# Mutating a nanobody against an acyl-CoA dehydrogenase

The starting design is a 121-residue nanobody (VHH) that sits on strands and adjoining loops of an acyl-CoA dehydrogenase from Actinomycetes. None of these binders has been made or tested; all structures and binding outcomes are computed.

Target sequence: MVSMPRSARLAAWASAWLNGSGSLDDVLTRVCGDDEPHDVVDVPGTDGTVSLVAALPALRDAGVSSFRVVLPAPGDPTGLGGPADLNADAVDAGETVLAVGAGDTAYALVPDIQAFGPPGDQGHFVTWRCREAIRPPAGPSLSEAEQELSSNLREAGSALAKLDVAAWRPEVATLLEEVRSSRVAEPLPRGFPARAQLVAARSIRLMAVADFALTDDGGAVSASAAESRRALLTPLERAARHALVAACNALEE

Starting binder sequence: QVQLQESGGGLVQAGGSLRLSCTYSGQILEVLALGWFRQAPGKERETVATIAGVEGYLQYADAVKGRFTISRDNAKDTVYLEMNSLKPEDTAVYYCASYARLSPYEPSENWGQGTQVTVSS

Predicted structure:
């Protein structure tokens, strides 16, 4: 099961903490989840390694007033501002948090995620590396991102039906149909708008469906059909990432 | 390279106690996590207890909560497992493992060779 990316959780709960609607205990619980407690290195005003709950106040003291998530991918650096070596590391990680303040104040928290323990019972250890960043341009609004996601979902659903997706993986068809009814979860903190909650829930499920479908093409009728499915799912996955980002950043709007 | 050596295993009657020790050594820049794990015959290795993070956060498997205590002594580079109220189902080889940085790069995972604990009914 694909869960909400760690950087999305950090950005959302740190934002709720900053605006007074969530606590540092909420950050620890919701960001770390089943991970070992996260550590942070190179935070301004600190020495060495600090806990996640110590890092956030230190960043606020350094002038941070907003947390954002970025979910970049190869060929899709949307949301990154630089410098180039930071952007490359964020793309390699597939995620980062930007901590921004007034003027040129900007930091990135890039996660280094490592498995620990026996196969089948592994935990994860996360070290966030704090680095100075260049403030990126504004991304799409929640409304714009939701419209793009809806458009891509309609197009992909129609085209995948022509490629006999039901015969390939009936779970995919079922999961796509259920994307609109993701009312069970409120993946974001309580202070977020109801629309952001719905978009985030839909985006998370759609990213999971795309990941599931892209890692297994065993039901494809032909190699051409499998490649066509990949070409349709890649833009859908990208639109879901952009919509999740917009939802997680909704308190900043 | 981190080297780990367990000691303190043995035979004990049900209801009894044992204390396992694990000394770790090497050119260690930073210890990120330490833990005790166990493997009973014919079963998969499983987590017993861990201590992790800069704050030394403790976690225990449900089966051992309230009976086992993990601790560390940084002066001696040693991690302990105090096992009380032992049950026959605690019988296993107990392994110590570390997750540590030897350089500023990615950390490494290292395992000891294990120590046998046998709990007789």
């Amino acid at each position: 099961m694909v869960s909400m990316p760690r950087s999305a959780r950090l950005a959302a709960w740190a934002s709720a903490w900053l605006n007074g609607s969530g606590s540092l205990d909420d950050v620890l619980t919701r960001v770390c989840g089943d991970d070992e407690p996260h550590d942070v290195v190179d935070v301004p005003g600190t020495d060495g390694t600090v806990s996640l709950v110590a890092a956030l106040p230190a960043l606020r003291d350094a002038g941070v007033s907003s947390f954002r998530v970025v979910l970049p991918a190869p060929g899709d650096p949307t949301g990154l501002g630089g410098p180039a070596d930071l952007n490359a590391d964020a793309v390699d990680a597939g995620e980062t948090v930007l901590a921004v303040g007034a003027g040129d104040t900007a930091y990135a928290l890039v996660p280094d995620i490592q498995a620990f323990g026996p196969p089948g019972d592994q935990g994860h250890f996360v070290t966030w590396r704090c680095r100075e960043a260049i403030r990126p341009p504004a991304g799409p609004s929640l409304s714009e991102a939701e419209q793009e996601l809806s458009s891509n979902l309609r197009e992909a659903g129609s085209a995948l039906a022509k490629l006999d997706v039901a015969a390939w993986r009936p779970e995919v068809a079922t999961l796509l149909e259920e994307v609109r009814s993701s009312r069970v979860a409120e993946p974001l903190p309580r202070g977020f708008p109801a629309r952001a909650q719905l978009v985030a829930a839909r985006s998370i499920r759609l990213m999971a469906v795309a990941d599931f479908a892209l890692t297994d093409d065993g039901g494809a009728v032909s190699a051409s059909a499998a490649e066509s499915r990949r070409a349709l799912l890649t833009p859908l996955e990208r639109a879901a990432r952009h919509a999740l980002v917009a939802a997680c950043n909704a308190l900043e709007e | 390279q981190v080297q780990l050596q367990e000691s303190g295993g043995g035979l004990v009657q049900a209801g009894g106690s044992l204390r396992l020790s694990c000394t770790y050594s090497g050119q260690i820049l930073e210890v990120l996590a330490l833990g005790w794990f166990r493997q009973a015959p014919g079963k998969e290795r499983e987590t017993v207890a861990t201590i992790a993070g800069v704050e030394g956060y403790l976690q225990y498997a449900d089966a051992v909560k309230g009976r086992f205590t993990i601790s560390r002594d940084n002066a001696k580079d040693t991690v302990y497992l105090e096992m009380n109220s032992l049950k026959p189902e605690d019988t296993a080889v107990y392994y110590c493992a570390s997750y540590a940085r030897l350089s500023p790069y990615e950390p490494s995972e290292n395992w000891g060779q294990g120590t046998q604990v046998t709990v007789s009914s």

Numbering runs sequentially along each chain and follows no antibody scheme. The binder's Ala33, Phe37, Tyr99 and Glu109 gather around target Phe116, while its Leu32 and Tyr99 lie against target Phe125. CDR2 rests on target Glu36, Pro37, Asp39 and Thr49 through Ser51. From the binder's framework, Phe37, Arg45 and Trp111 meet target Pro118, and Thr47 hydrogen-bonds to target Asp121.

Each mutant is made from the running best and compared with it, beginning with this design.

## Tyr99 to Ser

Does Tyr99 to Ser weaken or strengthen the binder's association with the target?

Prediction: It weakens it greatly. In CDR3, the tyrosine lies against target Gln114, Phe116 and Phe125. With serine, no reliable pose emerges, perhaps because so short a side chain leaves a gap that nothing else here compensates for.

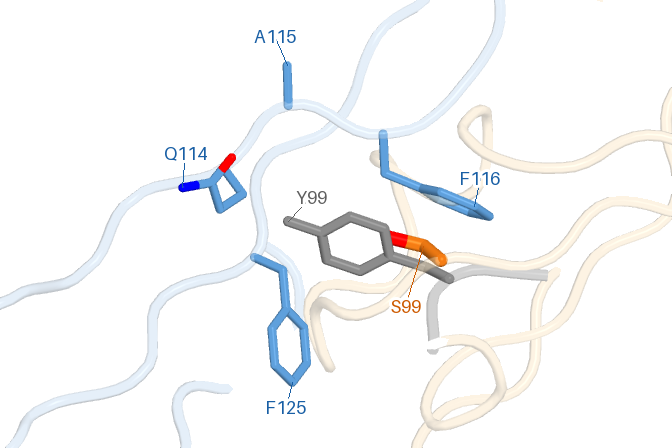
Tyr99 to Ser on the earlier pose, with the old side chain gray, the new one orange, and target Gln114, Ala115, Phe116 and Phe125 blue. The close-ups each come from a single predicted structure, whose polar contacts are dashed; only those that persist from model to model count as bonds in the text.

## Glu30 to Ser and Val54 to Asp

If you try Glu30 to Ser with Val54 to Asp, what do you anticipate for binding?

Prediction: A steep decline. Glu30 in CDR1 hydrogen-bonds to target Thr49. Val54 in CDR2 contacts target Asp39, Thr49, Val50 and Ser51. The mutant cannot be placed with confidence. An aspartate beside target Asp39 may be repelled, but either mutation could be responsible.

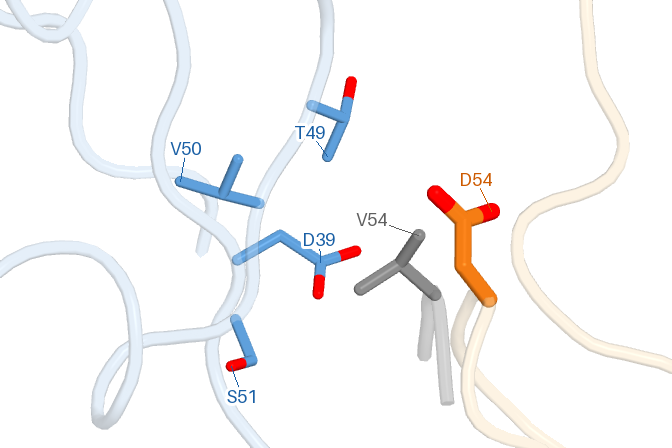
Val54 to Asp on the earlier pose, by target Asp39, Thr49 and Ser51.

## Tyr57 to Val and Tyr99 to Ser

Your budget covers only mutants that improve binding. Does Tyr57 to Val with Tyr99 to Ser qualify?

Prediction: It doesn't; modelled binding drops sharply, and the pose is uncertain. The pair removes a CDR2 ring from target Pro37 and a CDR3 ring from target Phe116 and Phe125. Ser99 alone already causes a large decline, so the valine's effect is unclear.

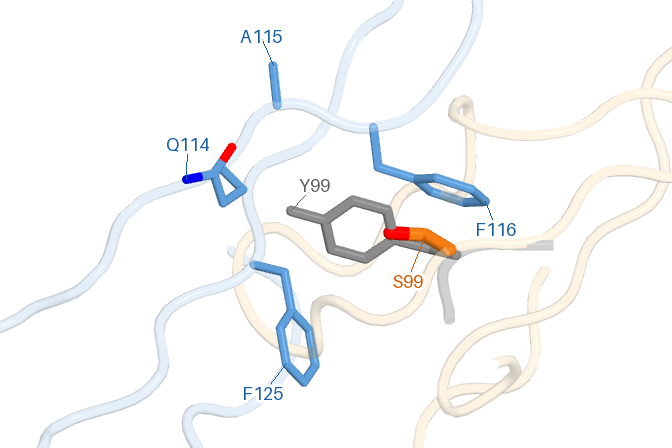
Tyr99 to Ser on the earlier pose, by target Gln114, Phe116 and Phe125.

## Tyr99 to Met and Arg101 to Leu

If we introduce Tyr99 to Met and Arg101 to Leu, should the binder improve?

Prediction: No, expect a large decline. CDR3 gives up both the ring against the target's phenylalanines and the arginine that hydrogen-bonds to target Thr127. A leucine side chain cannot form that bond, though without a dependable pose or separate mutants the cause stays open.

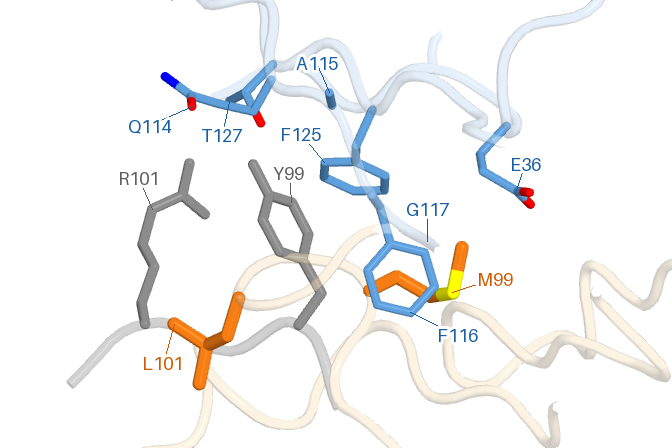
Tyr99 to Met and Arg101 to Leu on the earlier pose, by target Phe116, Phe125 and Thr127.

## Glu109 to Ala

Does Glu109 to Ala weaken or strengthen the association?

Prediction: It weakens it. This CDR3 glutamate leans on target Phe116 and hydrogen-bonds to the backbone of target Gly117. Alanine has less reach and no polar group, but the mutant's placement is too uncertain to show which loss matters.

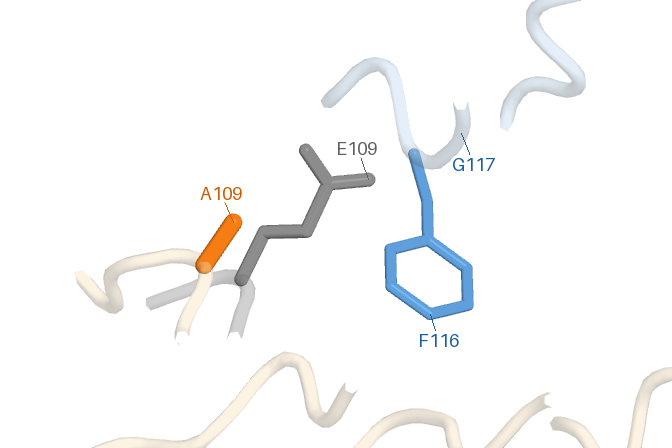
Glu109 to Ala beside target Phe116 and Gly117.

## Val54 to Pro

What outcome for binding do you anticipate from Val54 to Pro?

Prediction: A large decline, with no convincing pose. Besides its side-chain packing, the binder's Val54 makes a backbone hydrogen bond to target Asp39. Proline lacks an amide hydrogen and restricts the backbone, so it may disrupt this pairing or reshape CDR2.

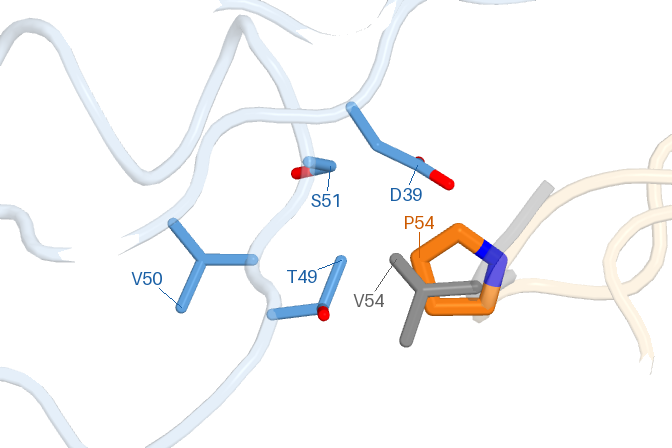
Val54 to Pro on the earlier pose, by target Asp39, Thr49 and Ser51.

## Leu32 to Tyr and Tyr99 to Ser

If only improved binders earn a place in the budget, does Leu32 to Tyr with Tyr99 to Ser qualify?

Prediction: It doesn't; computed binding is about flat. In CDR1, leucine's contact with target Phe125 gives way to a tyrosine hydrogen bond with target Arg129. The binder's Ser99 retains contact only with target Phe116, and its Arg101 loses the bond to target Thr127. Since Ser99 alone fares far worse, Tyr32 appears to compensate. Neither is kept.

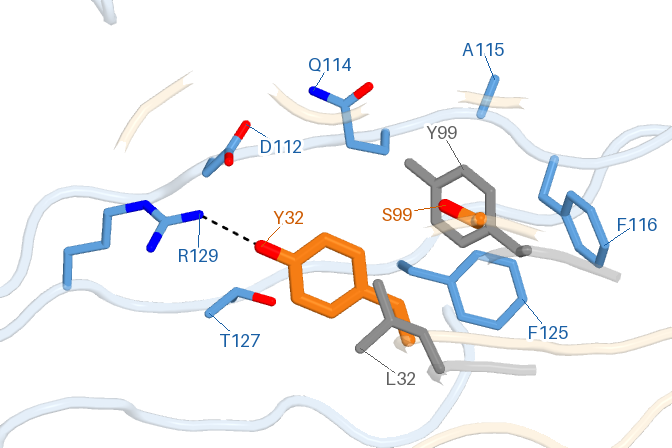
Leu32 to Tyr and Tyr99 to Ser beside target Phe116, Phe125 and Arg129.

## Tyr99 to Leu and Pro104 to Leu

Should we expect improvement from Tyr99 to Leu with Pro104 to Leu?

Prediction: No, expect a severe decline. A branched side chain replaces the flat ring against target Phe116 and Phe125, while the proline being replaced only grazes target Arg129. No trustworthy pose results. Poorer fit and a more flexible CDR3 are both plausible causes.

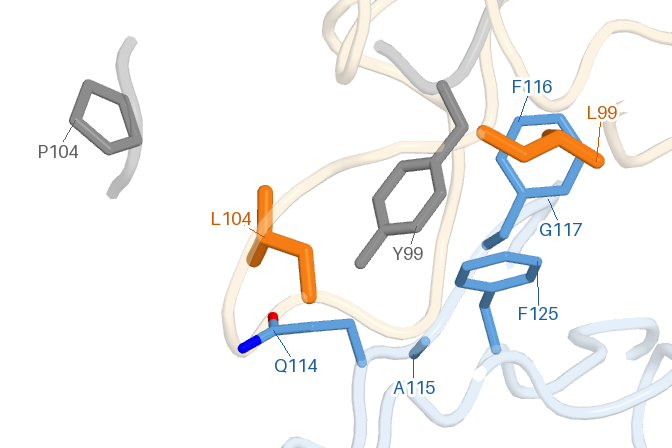
Tyr99 to Leu and Pro104 to Leu on the earlier pose, by target Gln114, Phe116 and Phe125.

## Val54 to Tyr

Is the association weaker or stronger with Val54 to Tyr?

Prediction: Much weaker, and the pose is unresolved. Valine fits against target Asp39 and Thr49 through Ser51, where tyrosine may be too bulky. Together with the aspartate and proline mutants, this suggests a site suited to a compact, uncharged residue with an ordinary backbone.

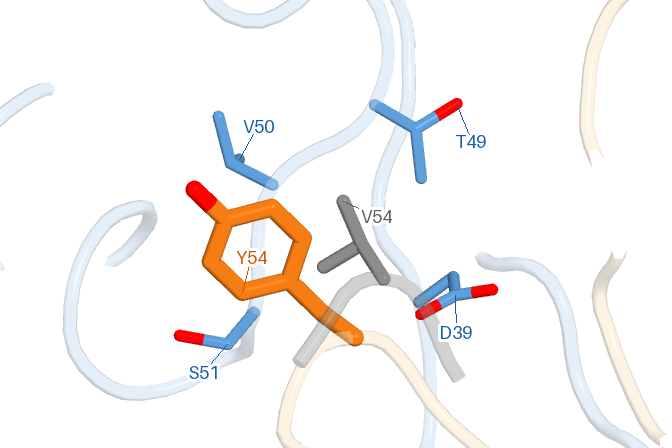
Val54 to Tyr beside target Asp39, Thr49, Val50 and Ser51.

## Tyr99 to Lys

If you try Tyr99 to Lys, what do you anticipate for binding?

Prediction: A large improvement. Lysine gives up tyrosine's contact with target Phe125 but still lies along target Gln114 and Phe116, and adds a hydrogen bond to the backbone of target Ala115. Its long hydrocarbon stem and amino tip seem to supply packing and polar anchoring together. Nearby, the binder's Arg101 trades its bond with target Thr127 for a salt bridge to target Asp112. This mutant becomes the running best.

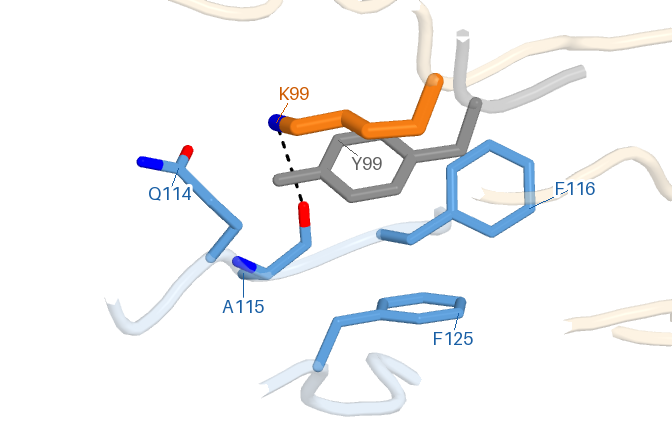
Tyr99 to Lys beside target Gln114, Ala115, Phe116 and Phe125.

## Lys99 to Arg and Arg101 to Leu

With funds only for better binders, does Lys99 to Arg with Arg101 to Leu qualify?

Prediction: It doesn't; expected binding falls steeply, with no reliable pose. Leucine cannot keep the salt bridge to target Asp112, and arginine's broad tip may fit poorly where lysine reaches the backbone of target Ala115. Both mutants carrying Leu101 fare badly, but neither isolates it.

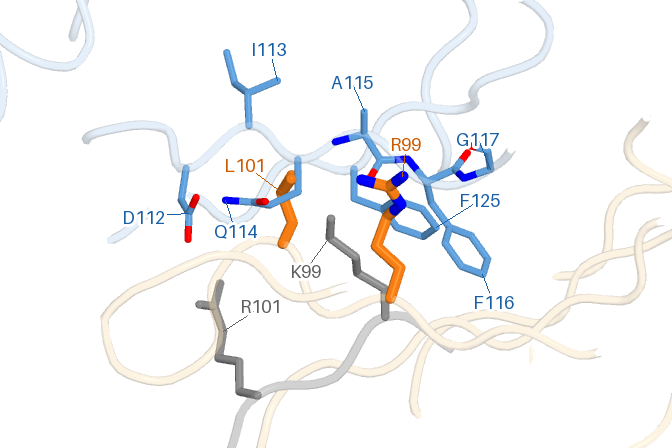
Lys99 to Arg and Arg101 to Leu on the earlier pose, by target Asp112, Ala115 and Phe116.

## Gly53 to Lys

If we introduce Gly53 to Lys, should the binder improve?

Prediction: No, expect a large decline. This CDR2 glycine scarcely meets target Asp39, whereas lysine forms a salt bridge with it. However, the binder's Val54 loses its backbone bond to that aspartate and its packing on target Asp39 and Ser51. The new charge pair apparently costs the loop its close fit.

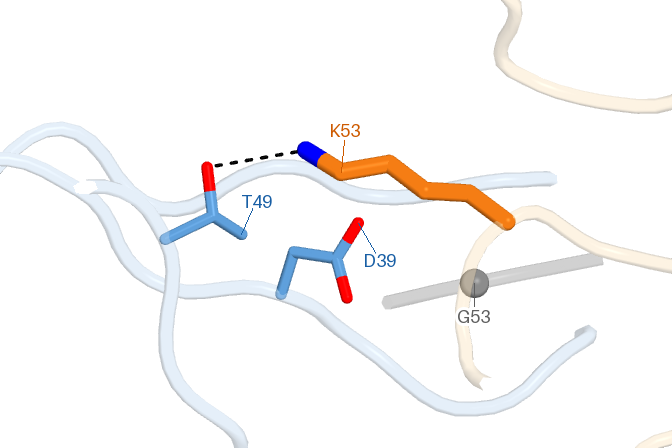
Gly53 to Lys beside target Asp39 and Thr49.

## Ala52 to Met

Does Ala52 to Met weaken or strengthen the association?

Prediction: It strengthens it. Alanine in CDR2 touches target Glu36 and Phe125. Methionine keeps these and reaches target Phe116 and Gly123, probably filling space beside the aromatic rings.

The surroundings adjust. The binder's Glu55 gains a backbone bond to target Asp39 and contact with target Thr49, and its Tyr57 meets target Glu36. Its Val54 stops packing against target Asp39 and Ser51, and its Glu109 loses the bond to target Gly117. Met52 joins Lys99 in the running best.

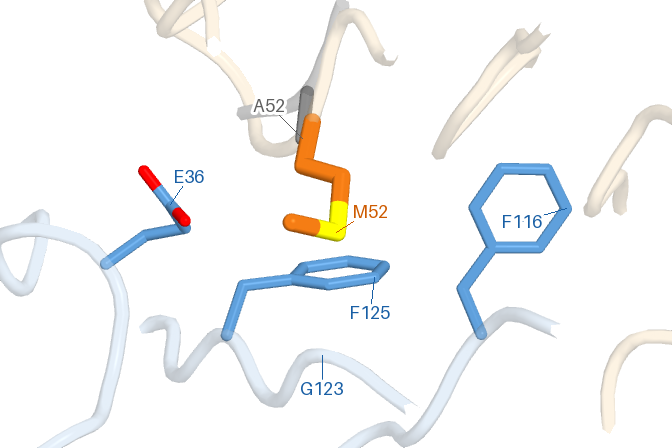
Ala52 to Met, with the old binder laid onto the new pose, by target Glu36, Phe116, Gly123 and Phe125.

## Ser98 to Gly and Glu106 to Trp

What do you anticipate from Ser98 to Gly with Glu106 to Trp?

Prediction: A sharp decline in binding, with no clear pose. In CDR3, Ser98 only brushes target Phe116, as Glu106 does target Gln114. Such light contacts do not explain the result, though glycine's flexibility or tryptophan's bulk could alter the loop.

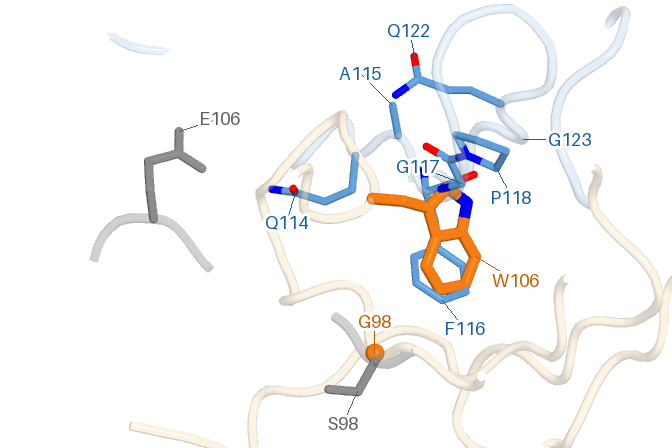
Ser98 to Gly and Glu106 to Trp on the earlier pose, by target Gln114 and Phe116.

## Gly53 to Asn

Does Gly53 to Asn qualify for a budget reserved for improved binders?

Prediction: It doesn't; modelled binding goes down. Where glycine hardly reaches target Asp39 and Phe125, asparagine presses against both and hydrogen-bonds to target Asp39, Thr127 and the Val126 backbone. The binder's Tyr57 loses contact with target Glu36. These contacts alone do not explain the decline; as with lysine, the loop may accommodate a side chain poorly here.

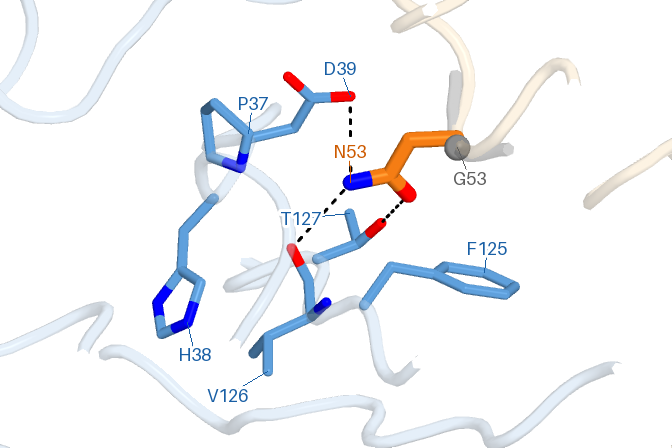
Gly53 to Asn beside target Asp39, Phe125, Val126 and Thr127.

## Tyr57 to His and Glu109 to Val

If we introduce Tyr57 to His and Glu109 to Val, should the binder improve?

Prediction: Yes, improvement is expected. In the running best, Tyr57 lies against target Glu36, Pro37 and Asp39 and hydrogen-bonds to that aspartate. Histidine preserves all this and adds a bond to the backbone of target Pro37, plausibly because its ring offers two polar nitrogens. Valine only skims target Phe116, where glutamate packs, and the binder's Leu32 gains contact with target Gln114. Both mutations are kept, though neither can be credited alone.

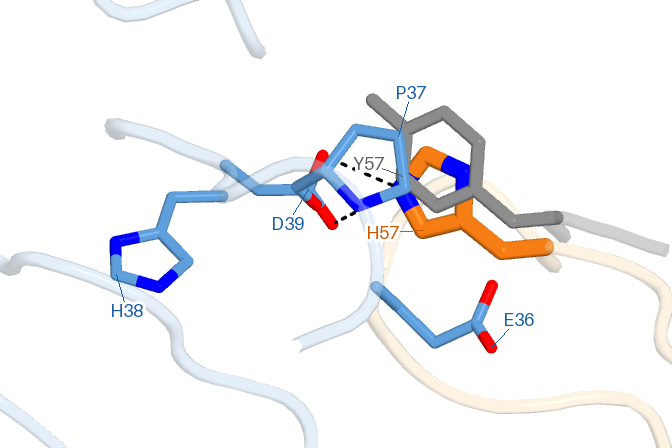
Tyr57 to His beside target Glu36, Pro37, His38 and Asp39.

## What this target wants from a binder

The best design overall carries Ala52 to Met, Tyr57 to His, Tyr99 to Lys and Glu109 to Val. It is predicted to bind far better than the start, with a confidently modelled interface.

Final binder sequence: QVQLQESGGGLVQAGGSLRLSCTYSGQILEVLALGWFRQAPGKERETVATIMGVEGHLQYADAVKGRFTISRDNAKDTVYLEMNSLKPEDTAVYYCASKARLSPYEPSVNWGQGTQVTVSS

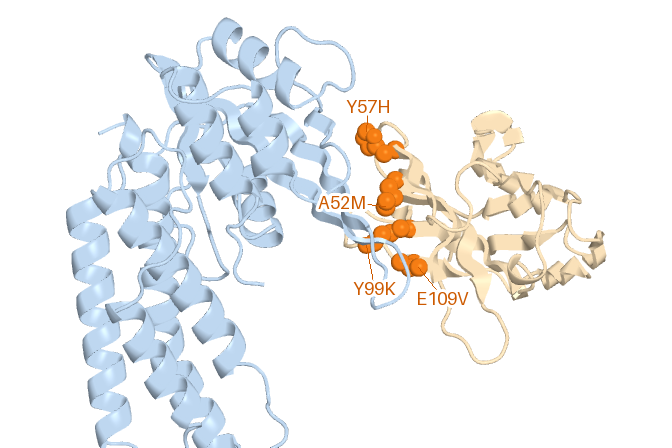
The final complex, with the target pale blue, the binder pale orange and side chains that differ from the start as orange spheres.

The predictions favor nonpolar cover for target Phe116 and Phe125, supplied by the binder's Leu32, Ala33, Phe37 and a long, flexible methionine at 52. Around that patch they favor well-placed polar groups: binder Lys99 reaching the backbone of target Ala115, binder Arg101 paired with target Asp112, and binder Thr47 bonded to target Asp121. In CDR2 they favor glycine at 53, compact valine at 54 and backbone hydrogen bonds to target Asp39. A hydrogen-bonding histidine at 57 is favored at least in company with valine at 109.

They disfavor lysine or asparagine at binder position 53, proline or tyrosine at 54, an uncompensated serine at 99 and, in the starting design, alanine at 109. Replacing the binder's Arg101 also looks risky, although it is only tried in pairs. An added salt bridge or hydrogen bond does not ensure better predicted binding, so each should be weighed against what its neighbors lose.